# Nanobody mutants against the bacterial chaperone NapD

The target is the bacterial chaperone NapD: MPIAGVVILTREEMTSQVLNQLQNVENVTTYGVHKNNNIVAVFEGQTPKELERINDKLINEVPGILGIYPAYVNYEDVEEQND

Starting nanobody, numbered sequentially along the chain: QVQLQESGGGLVMTGGSLRLSCAVSGRTFGGYNYAWFRQAPGKEREFVSGMRQIDGATYSADSVKDRFTISRDKTKNTVYLQMNSLKPEDTAVYYCAAVNPFAFSTTFGEDDVKYWGQGTQVTVSS

The two are predicted to dock like this:
Amino acid sequence: MPIAGVVILTREEMTSQVLNQLQNVENVTTYGVHKNNNIVAVFEGQTPKELERINDKLINEVPGILGIYPAYVNYEDVEEQND
Amino acid sequence: QVQLQESGGGLVMTGGSLRLSCAVSGRTFGGYNYAWFRQAPGKEREFVSGMRQIDGATYSADSVKDRFTISRDKTKNTVYLQMNSLKPEDTAVYYCAAVNPFAFSTTFGEDDVKYWGQGTQVTVSS
């Protein structure tokens, strides 16, 4: 089952708003914020295309997201557990 | 919504060089992998070279591996294809592509392409 680790880059003044909205998004879990506007998150889906749909949904529907940057290569190396 | 615009195509003699550019506009340049494909007349479109965004790793088709180099300039949101030692069989329309970053393959297939550019013609004459 594909799981992607991502960094969600936000406008600094909107990071709290983005975090609040992400709590309502199915298959997205946040793990903290670095440098005030880098939200660490995990997307969980059945296929790479489902992960893409989650990415697109967030970009289109959540104001304040500047970009989402996948790091899934690291998760492929260790992927039985993504904390 | 990513928009891709190729430039730099043209006519070149065998053995010559060209550099193709792909200007990327839209919200998330850094959120996709990028690749070049080409389509010669009467043939199916084929992968040429690709770059994985997260680590910058590059992959090229065997037919171009030692002659073509994909690169990027993140400050200009631009992807490049440097083409050296051009041959007549390199004649094709070259397409820039934004590729699904969540695909697990290290090679790039058309099924993983989300956005295509309009293409730029490269013609290599004898």

All structures and binding outcomes here come from computation, and none has been measured.

(1) Phe102→Tyr, in CDR3, is predicted to improve binding. The original ring lies among target strand residues Ala4, Phe43 and Pro70 and helix residues Pro48, Leu51, Glu52 and Asn55. Tyrosine keeps these contacts, reaches target Val6 and hydrogen-bonds to Asn55, although binder Phe104 leaves target Pro48. This largely nonpolar pocket probably favors a ring whose hydroxyl can pair with the asparagine. The mutant becomes the template, the best design so far, on which further mutations are made.

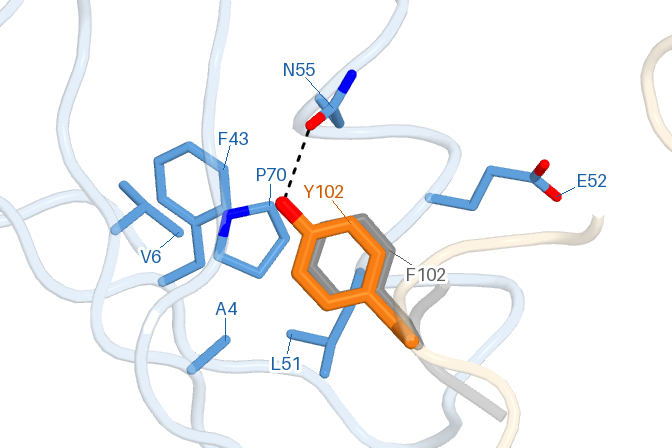
Phe102→Tyr among target residues including Val6, Phe43 and Asn55, with the old side chain gray, the new one orange and the target blue. Each close-up shows one of several predicted models, with close polar atoms joined by dashes; some don't hold up in repeat predictions, and the text doesn't count them.

(2) Arg52→Trp + Phe104→Trp + Lys114→Tyr is predicted to impair binding severely. In the template, Arg52 of CDR2 has no stable target contact, while in CDR3 Phe104 touches target Tyr75 and Lys114 forms a salt bridge with target Asp56. The mutant cannot be placed reliably. Losing the charge pair and adding bulky rings are both possible causes.

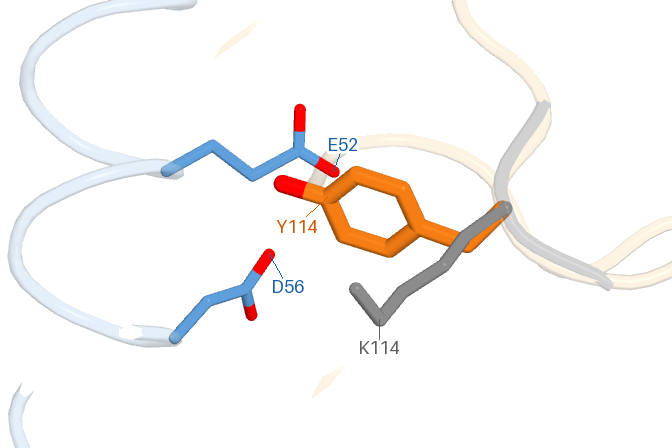
Lys114→Tyr overlaid on the template pose, beside target Glu52 and Asp56.

(3) Asn100→Ser leaves predicted binding essentially unchanged. This CDR3 residue trades packing against target Glu52 for a hydrogen bond to it. Elsewhere, binder Arg27 bonds to the backbone of target Ile59, binder Lys114 touches Glu52, and binder Ile54 exchanges target Val73 for Ala71. A small polar substitute seems tolerated, but it is not adopted.

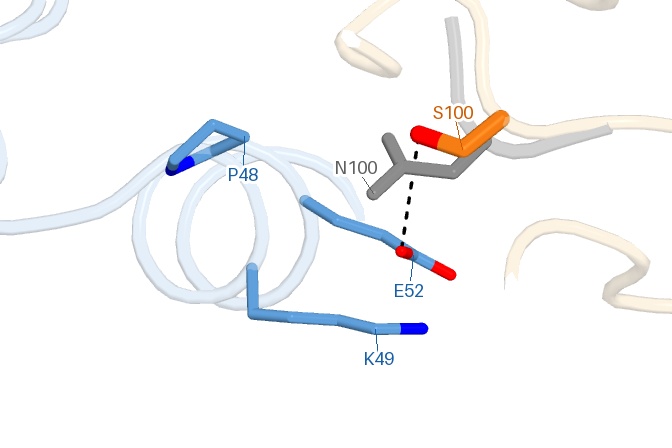
Asn100→Ser beside target Pro48, Lys49 and Glu52.

(4) The mutant Arg52→His + Tyr102→Pro + Lys114→Phe is predicted to bind worse. Its pose is uncertain, but proline is unlikely to fill the tyrosine's pocket, and phenylalanine has no charge to pair with target Asp56. Either loss could contribute, and the template stands.

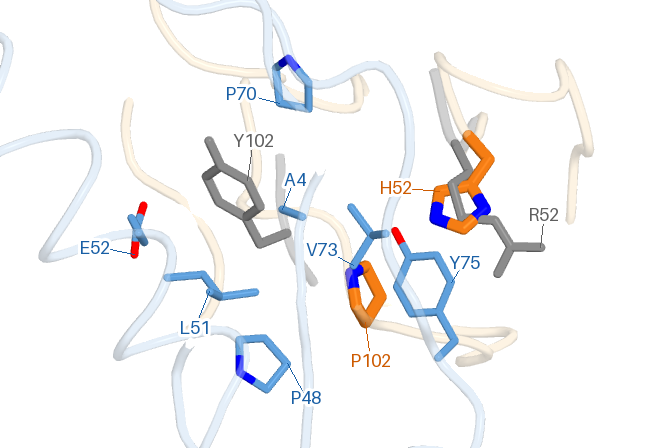
Tyr102→Pro + Arg52→His overlaid on the template pose, near target Pro48, Leu51, Pro70 and Tyr75.

(5) With Arg27→Leu + Phe29→His in CDR1, the nanobody is predicted to bind better. Arg27 only grazes target Leu66 and Tyr69, and Leu27 has no lasting contact. Whereas Phe29 lacks a steady partner, His29 rests against target Ile59 and forms a backbone-to-backbone hydrogen bond with target strand residue Ile68. This attachment plausibly explains the gain, although neither mutation is tested alone. Both enter the template.

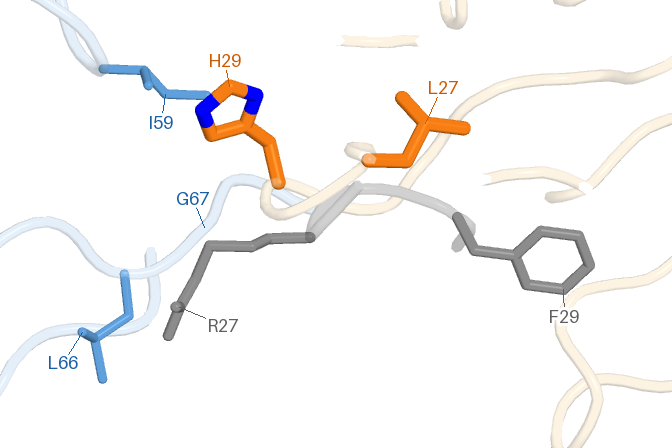
Phe29→His + Arg27→Leu near target Ile59, Leu66 and Gly67, with the old binder overlaid on the new pose.

(6) His29→Tyr + Asn100→Tyr + Phe104→Val is predicted to bind far worse. Residue 29 loses target Ile59 and Ile68, and its backbone bonds to target Tyr69 instead. Tyr100 still touches target Glu52 but lacks the hydrogen bond that Asn100 now makes to the backbone of target Pro48. Binder Lys114 also loses a salt bridge to Glu52. New packing of Val104 against target Pro48 and Tyr75 apparently cannot compensate.

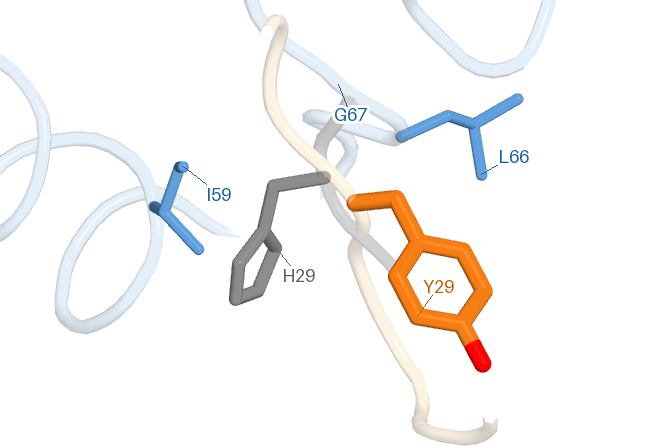
His29→Tyr beside target Ile59, Leu66 and Gly67.

(7) Tyr102→His + Phe104→Ser is predicted to impair binding greatly. No dependable pose emerges. Since Phe104 has no stable contact in this template, the likelier cause is histidine, whose smaller, more polar ring may suit the pocket poorly.

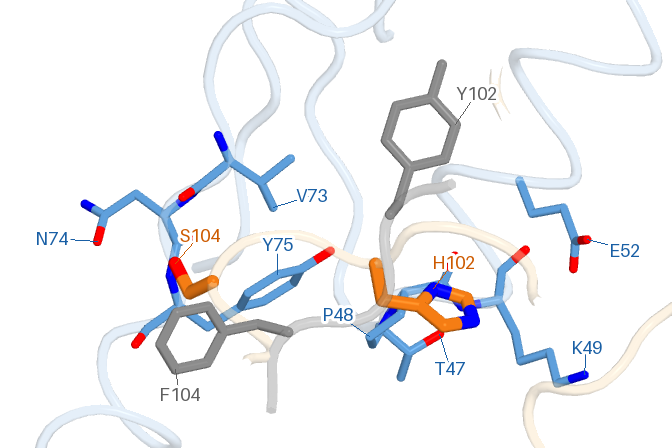
Tyr102→His + Phe104→Ser overlaid on the template pose, near target Pro48, Glu52, Val73 and Tyr75.

(8) For Gly30→Leu + Ile54→Phe + Tyr102→Gly, predicted binding is much worse. In the template, Gly30 skims target Ile68 and Tyr69, and Ile54 of CDR2 lies against target Pro70 and Ala71. The mutant has no reliable placement. Removing the Tyr102 ring would empty the pocket, and the two larger side chains might crowd the target strand.

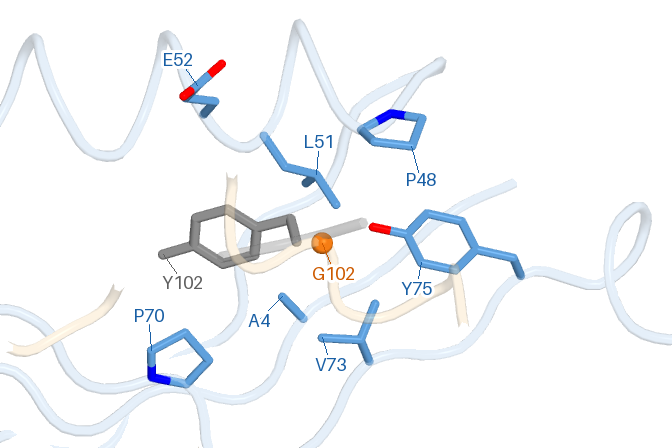
Tyr102→Gly overlaid on the template pose, near target Ala4, Pro48, Leu51 and Pro70.

(9) His29→Phe + Tyr102→Phe is predicted to bind far worse. Both mutations restore starting residues, and the pose becomes uncertain. Phe102 lacks the hydroxyl for target Asn55, and Phe29 may fail to hold CDR1 against target Ile59 and Ile68, consistent with mutants 1 and 5.

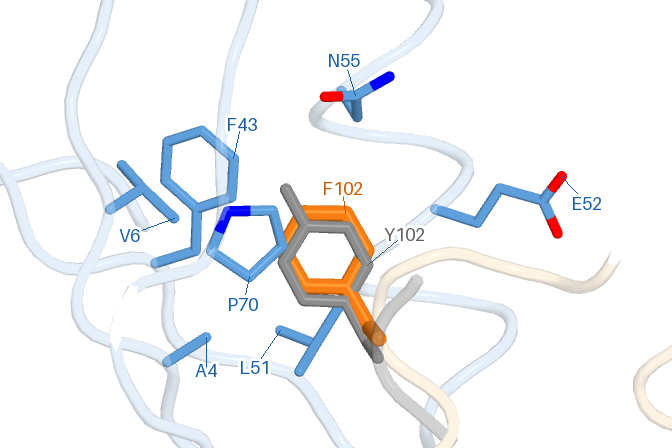
Tyr102→Phe among target residues including Phe43, Leu51 and Asn55.

(10) Together, Pro101→Phe + Lys114→Tyr are predicted to impair binding sharply. Template Pro101, in CDR3, only brushes target Glu52 and Pro70, while Lys114 pairs with target Glu52 and Asp56. With no trustworthy mutant pose, the loss of these salt bridges and of proline's backbone restraint both remain plausible explanations.

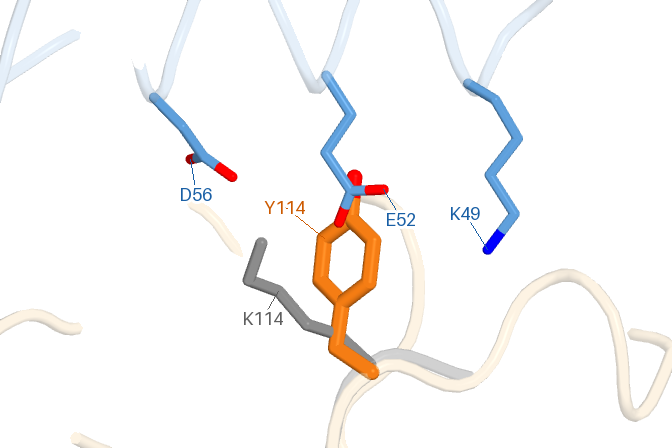
Lys114→Tyr overlaid on the template pose, beside target Lys49, Glu52 and Asp56.

(11) The single mutant Asn100→Ile is predicted to bind much worse. Asn100 touches target Glu52 and hydrogen-bonds to the backbone of target Pro48. Although the mutant's pose is unresolved, a branched hydrocarbon side chain cannot make that bond and probably fits poorly beside a charged glutamate.

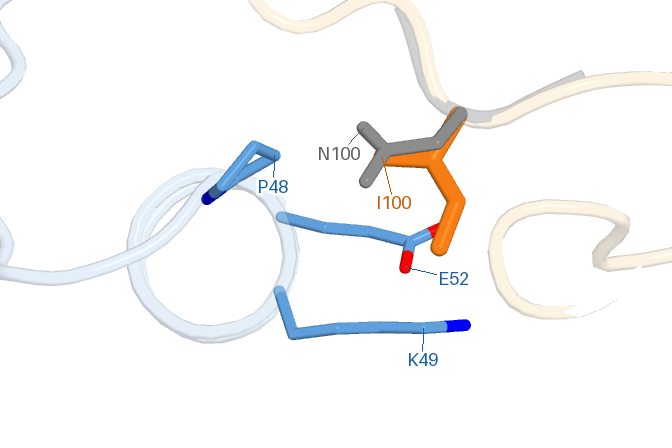
Asn100→Ile overlaid on the template pose, beside target Pro48, Lys49 and Glu52.

(12) Ala103→Val, in CDR3, is predicted to improve binding. Alanine scarcely reaches target Pro48, whereas valine sits against it. The added methyl groups likely cover more of the nonpolar proline ring. Val103 is carried forward.

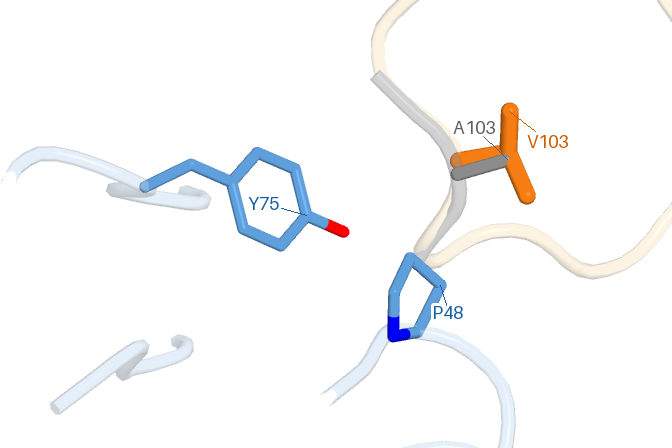
Ala103→Val beside target Pro48 and Tyr75.

(13) Leu27→Arg + Gly31→Ala + Phe104→Tyr is predicted to bind better. Residue 27 still has no stable partner, and residue 31 still only grazes target Ile68 and Tyr69. The ring at 104 shifts from target Tyr75 to Val73, and binder His29 gains a hydrogen bond to the backbone of target Leu66. These changes do not single out a cause. The triple mutant becomes the template.

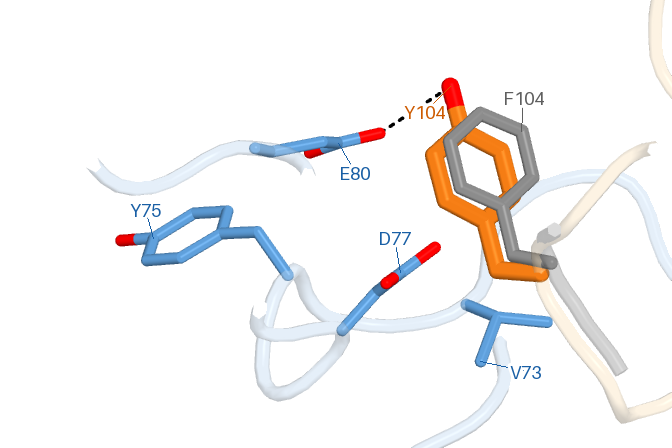
Phe104→Tyr near target Val73, Tyr75, Asp77 and Glu80.

(14) Asn100→His is predicted to impair binding severely. Histidine touches target Glu52 and Asn55 and hydrogen-bonds to Asp56, but gives up the bond to target Pro48. Binder Val103 also leaves Pro48, and binder Ile54 leaves target Ala71 and Tyr72, although the Tyr104 backbone gains a bond to target Tyr75. The larger residue seems to win its new contacts at the expense of packing elsewhere.

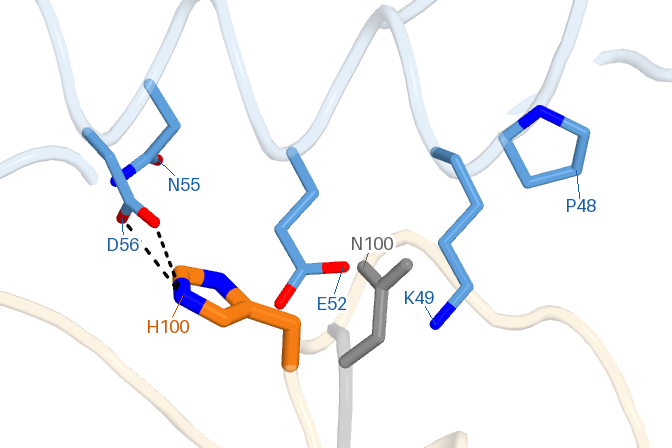
Asn100→His near target Pro48, Glu52, Asn55 and Asp56.

(15) With Gly30→Met + Asn100→Ile, the nanobody is predicted to bind far worse. No credible pose is obtained. Gly30 lies close to target Gly67, Ile68 and Tyr69, where methionine may lack room. However, Ile100 alone is highly unfavorable in mutant 11, so little can be concluded about position 30.

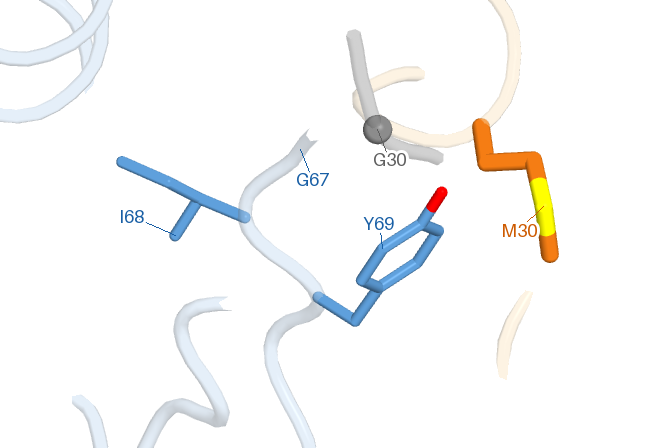
Gly30→Met overlaid on the template pose, beside target Gly67, Ile68 and Tyr69.

(16) Asn100→His + Tyr104→Trp is predicted to impair binding greatly. His100 again trades the bond to target Pro48 for one to Asp56, and binder Val103 again loses Pro48. Trp104 keeps target Val73 and adds Pro48 and Tyr75, but this broader packing does not appear to offset the histidine.

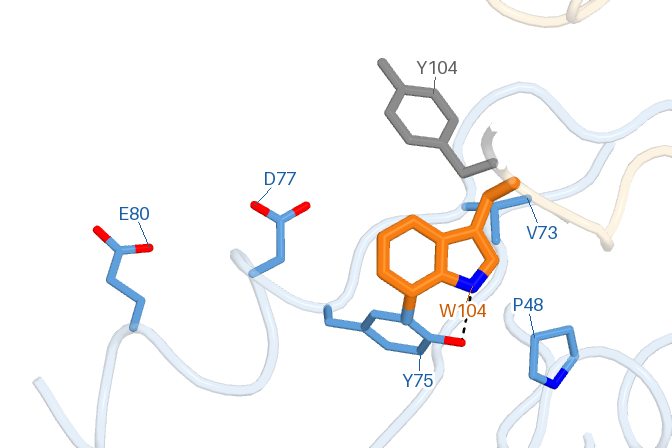
Tyr104→Trp near target Pro48, Val73 and Tyr75.

(17) The pair Ala31→Val + Arg52→Ser is predicted to improve binding. Where alanine makes only glancing contact, Val31 in CDR1 nestles against target Tyr69 and Pro70. Residue 52 has no steady contact before or after. Binder Ile54 and Tyr104 release target Val73, and the Tyr104 backbone bonds to target Tyr75. Nonpolar packing by valine is the simplest explanation, though serine may help indirectly. Both mutations are retained.

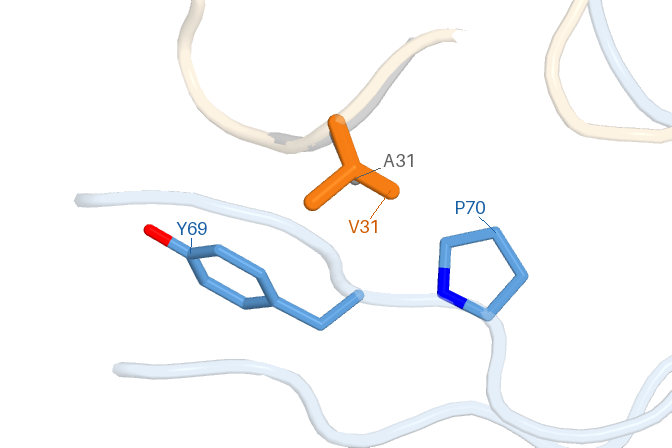
Ala31→Val beside target Tyr69 and Pro70.

(18) Tyr102→Phe + Tyr104→Phe is predicted to bind worse. Phe102 occupies the pocket and adds target Val6 but loses the hydrogen bond to target Asn55. Phe104 loses its backbone bond to target Tyr75 and most of its packing there, and binder Gln53 no longer bonds to the backbone of target Pro70. Mutant 1 suggests that the hydroxyl at 102 matters, while the effect at 104 is not isolated.

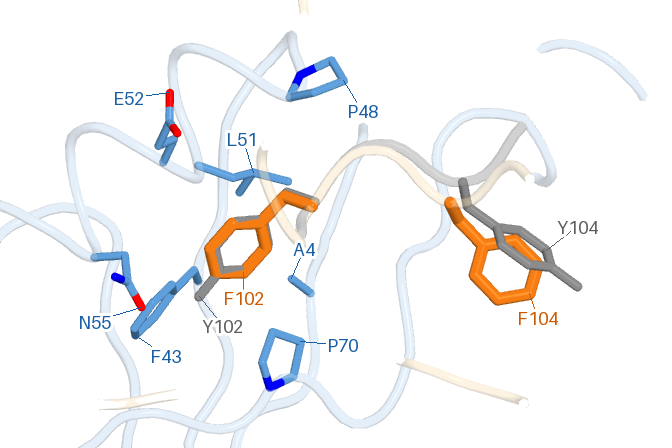
Tyr102→Phe + Tyr104→Phe with target residues including Phe43, Pro48, Asn55 and Pro70.

The best design is mutant 17, which is predicted to bind far better than the starting nanobody. It carries Phe29→His + Gly31→Val + Arg52→Ser + Phe102→Tyr + Ala103→Val + Phe104→Tyr, and its interface is modelled with confidence.

Final sequence: QVQLQESGGGLVMTGGSLRLSCAVSGRTHGVYNYAWFRQAPGKEREFVSGMSQIDGATYSADSVKDRFTISRDKTKNTVYLQMNSLKPEDTAVYYCAAVNPYVYSTTFGEDDVKYWGQGTQVTVSS

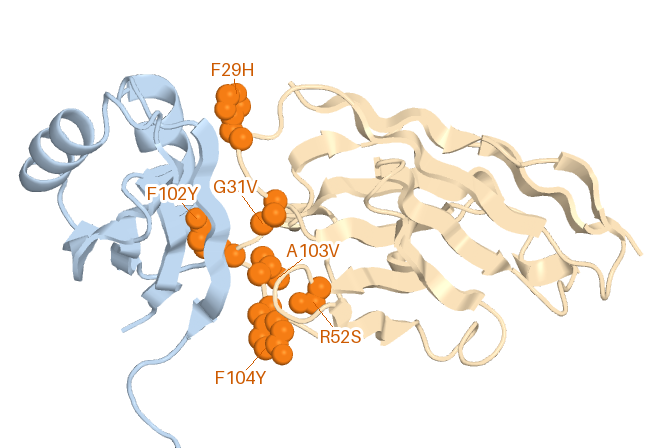
The final complex, with the target pale blue, the binder pale orange and side chains that differ from the start as orange spheres.

The predictions favor a binder centered on Tyr102, whose ring fills the pocket between NapD's helix and strands and whose hydroxyl reaches target Asn55. Around it, they favor a small polar residue at 100 (Asn or Ser) and a compact nonpolar valine at 103 against target Pro48. Combined mutations give less direct support to His29 and Val31 along the target strand from Leu66 to Pro70, Tyr104 beside target Tyr75, and a positive Lys114 facing target Glu52 and Asp56. The predictions disfavor bulky or nonpolar residues at 100, even when contacts are added, and every tested combination that replaces Tyr102 or removes the charge at 114.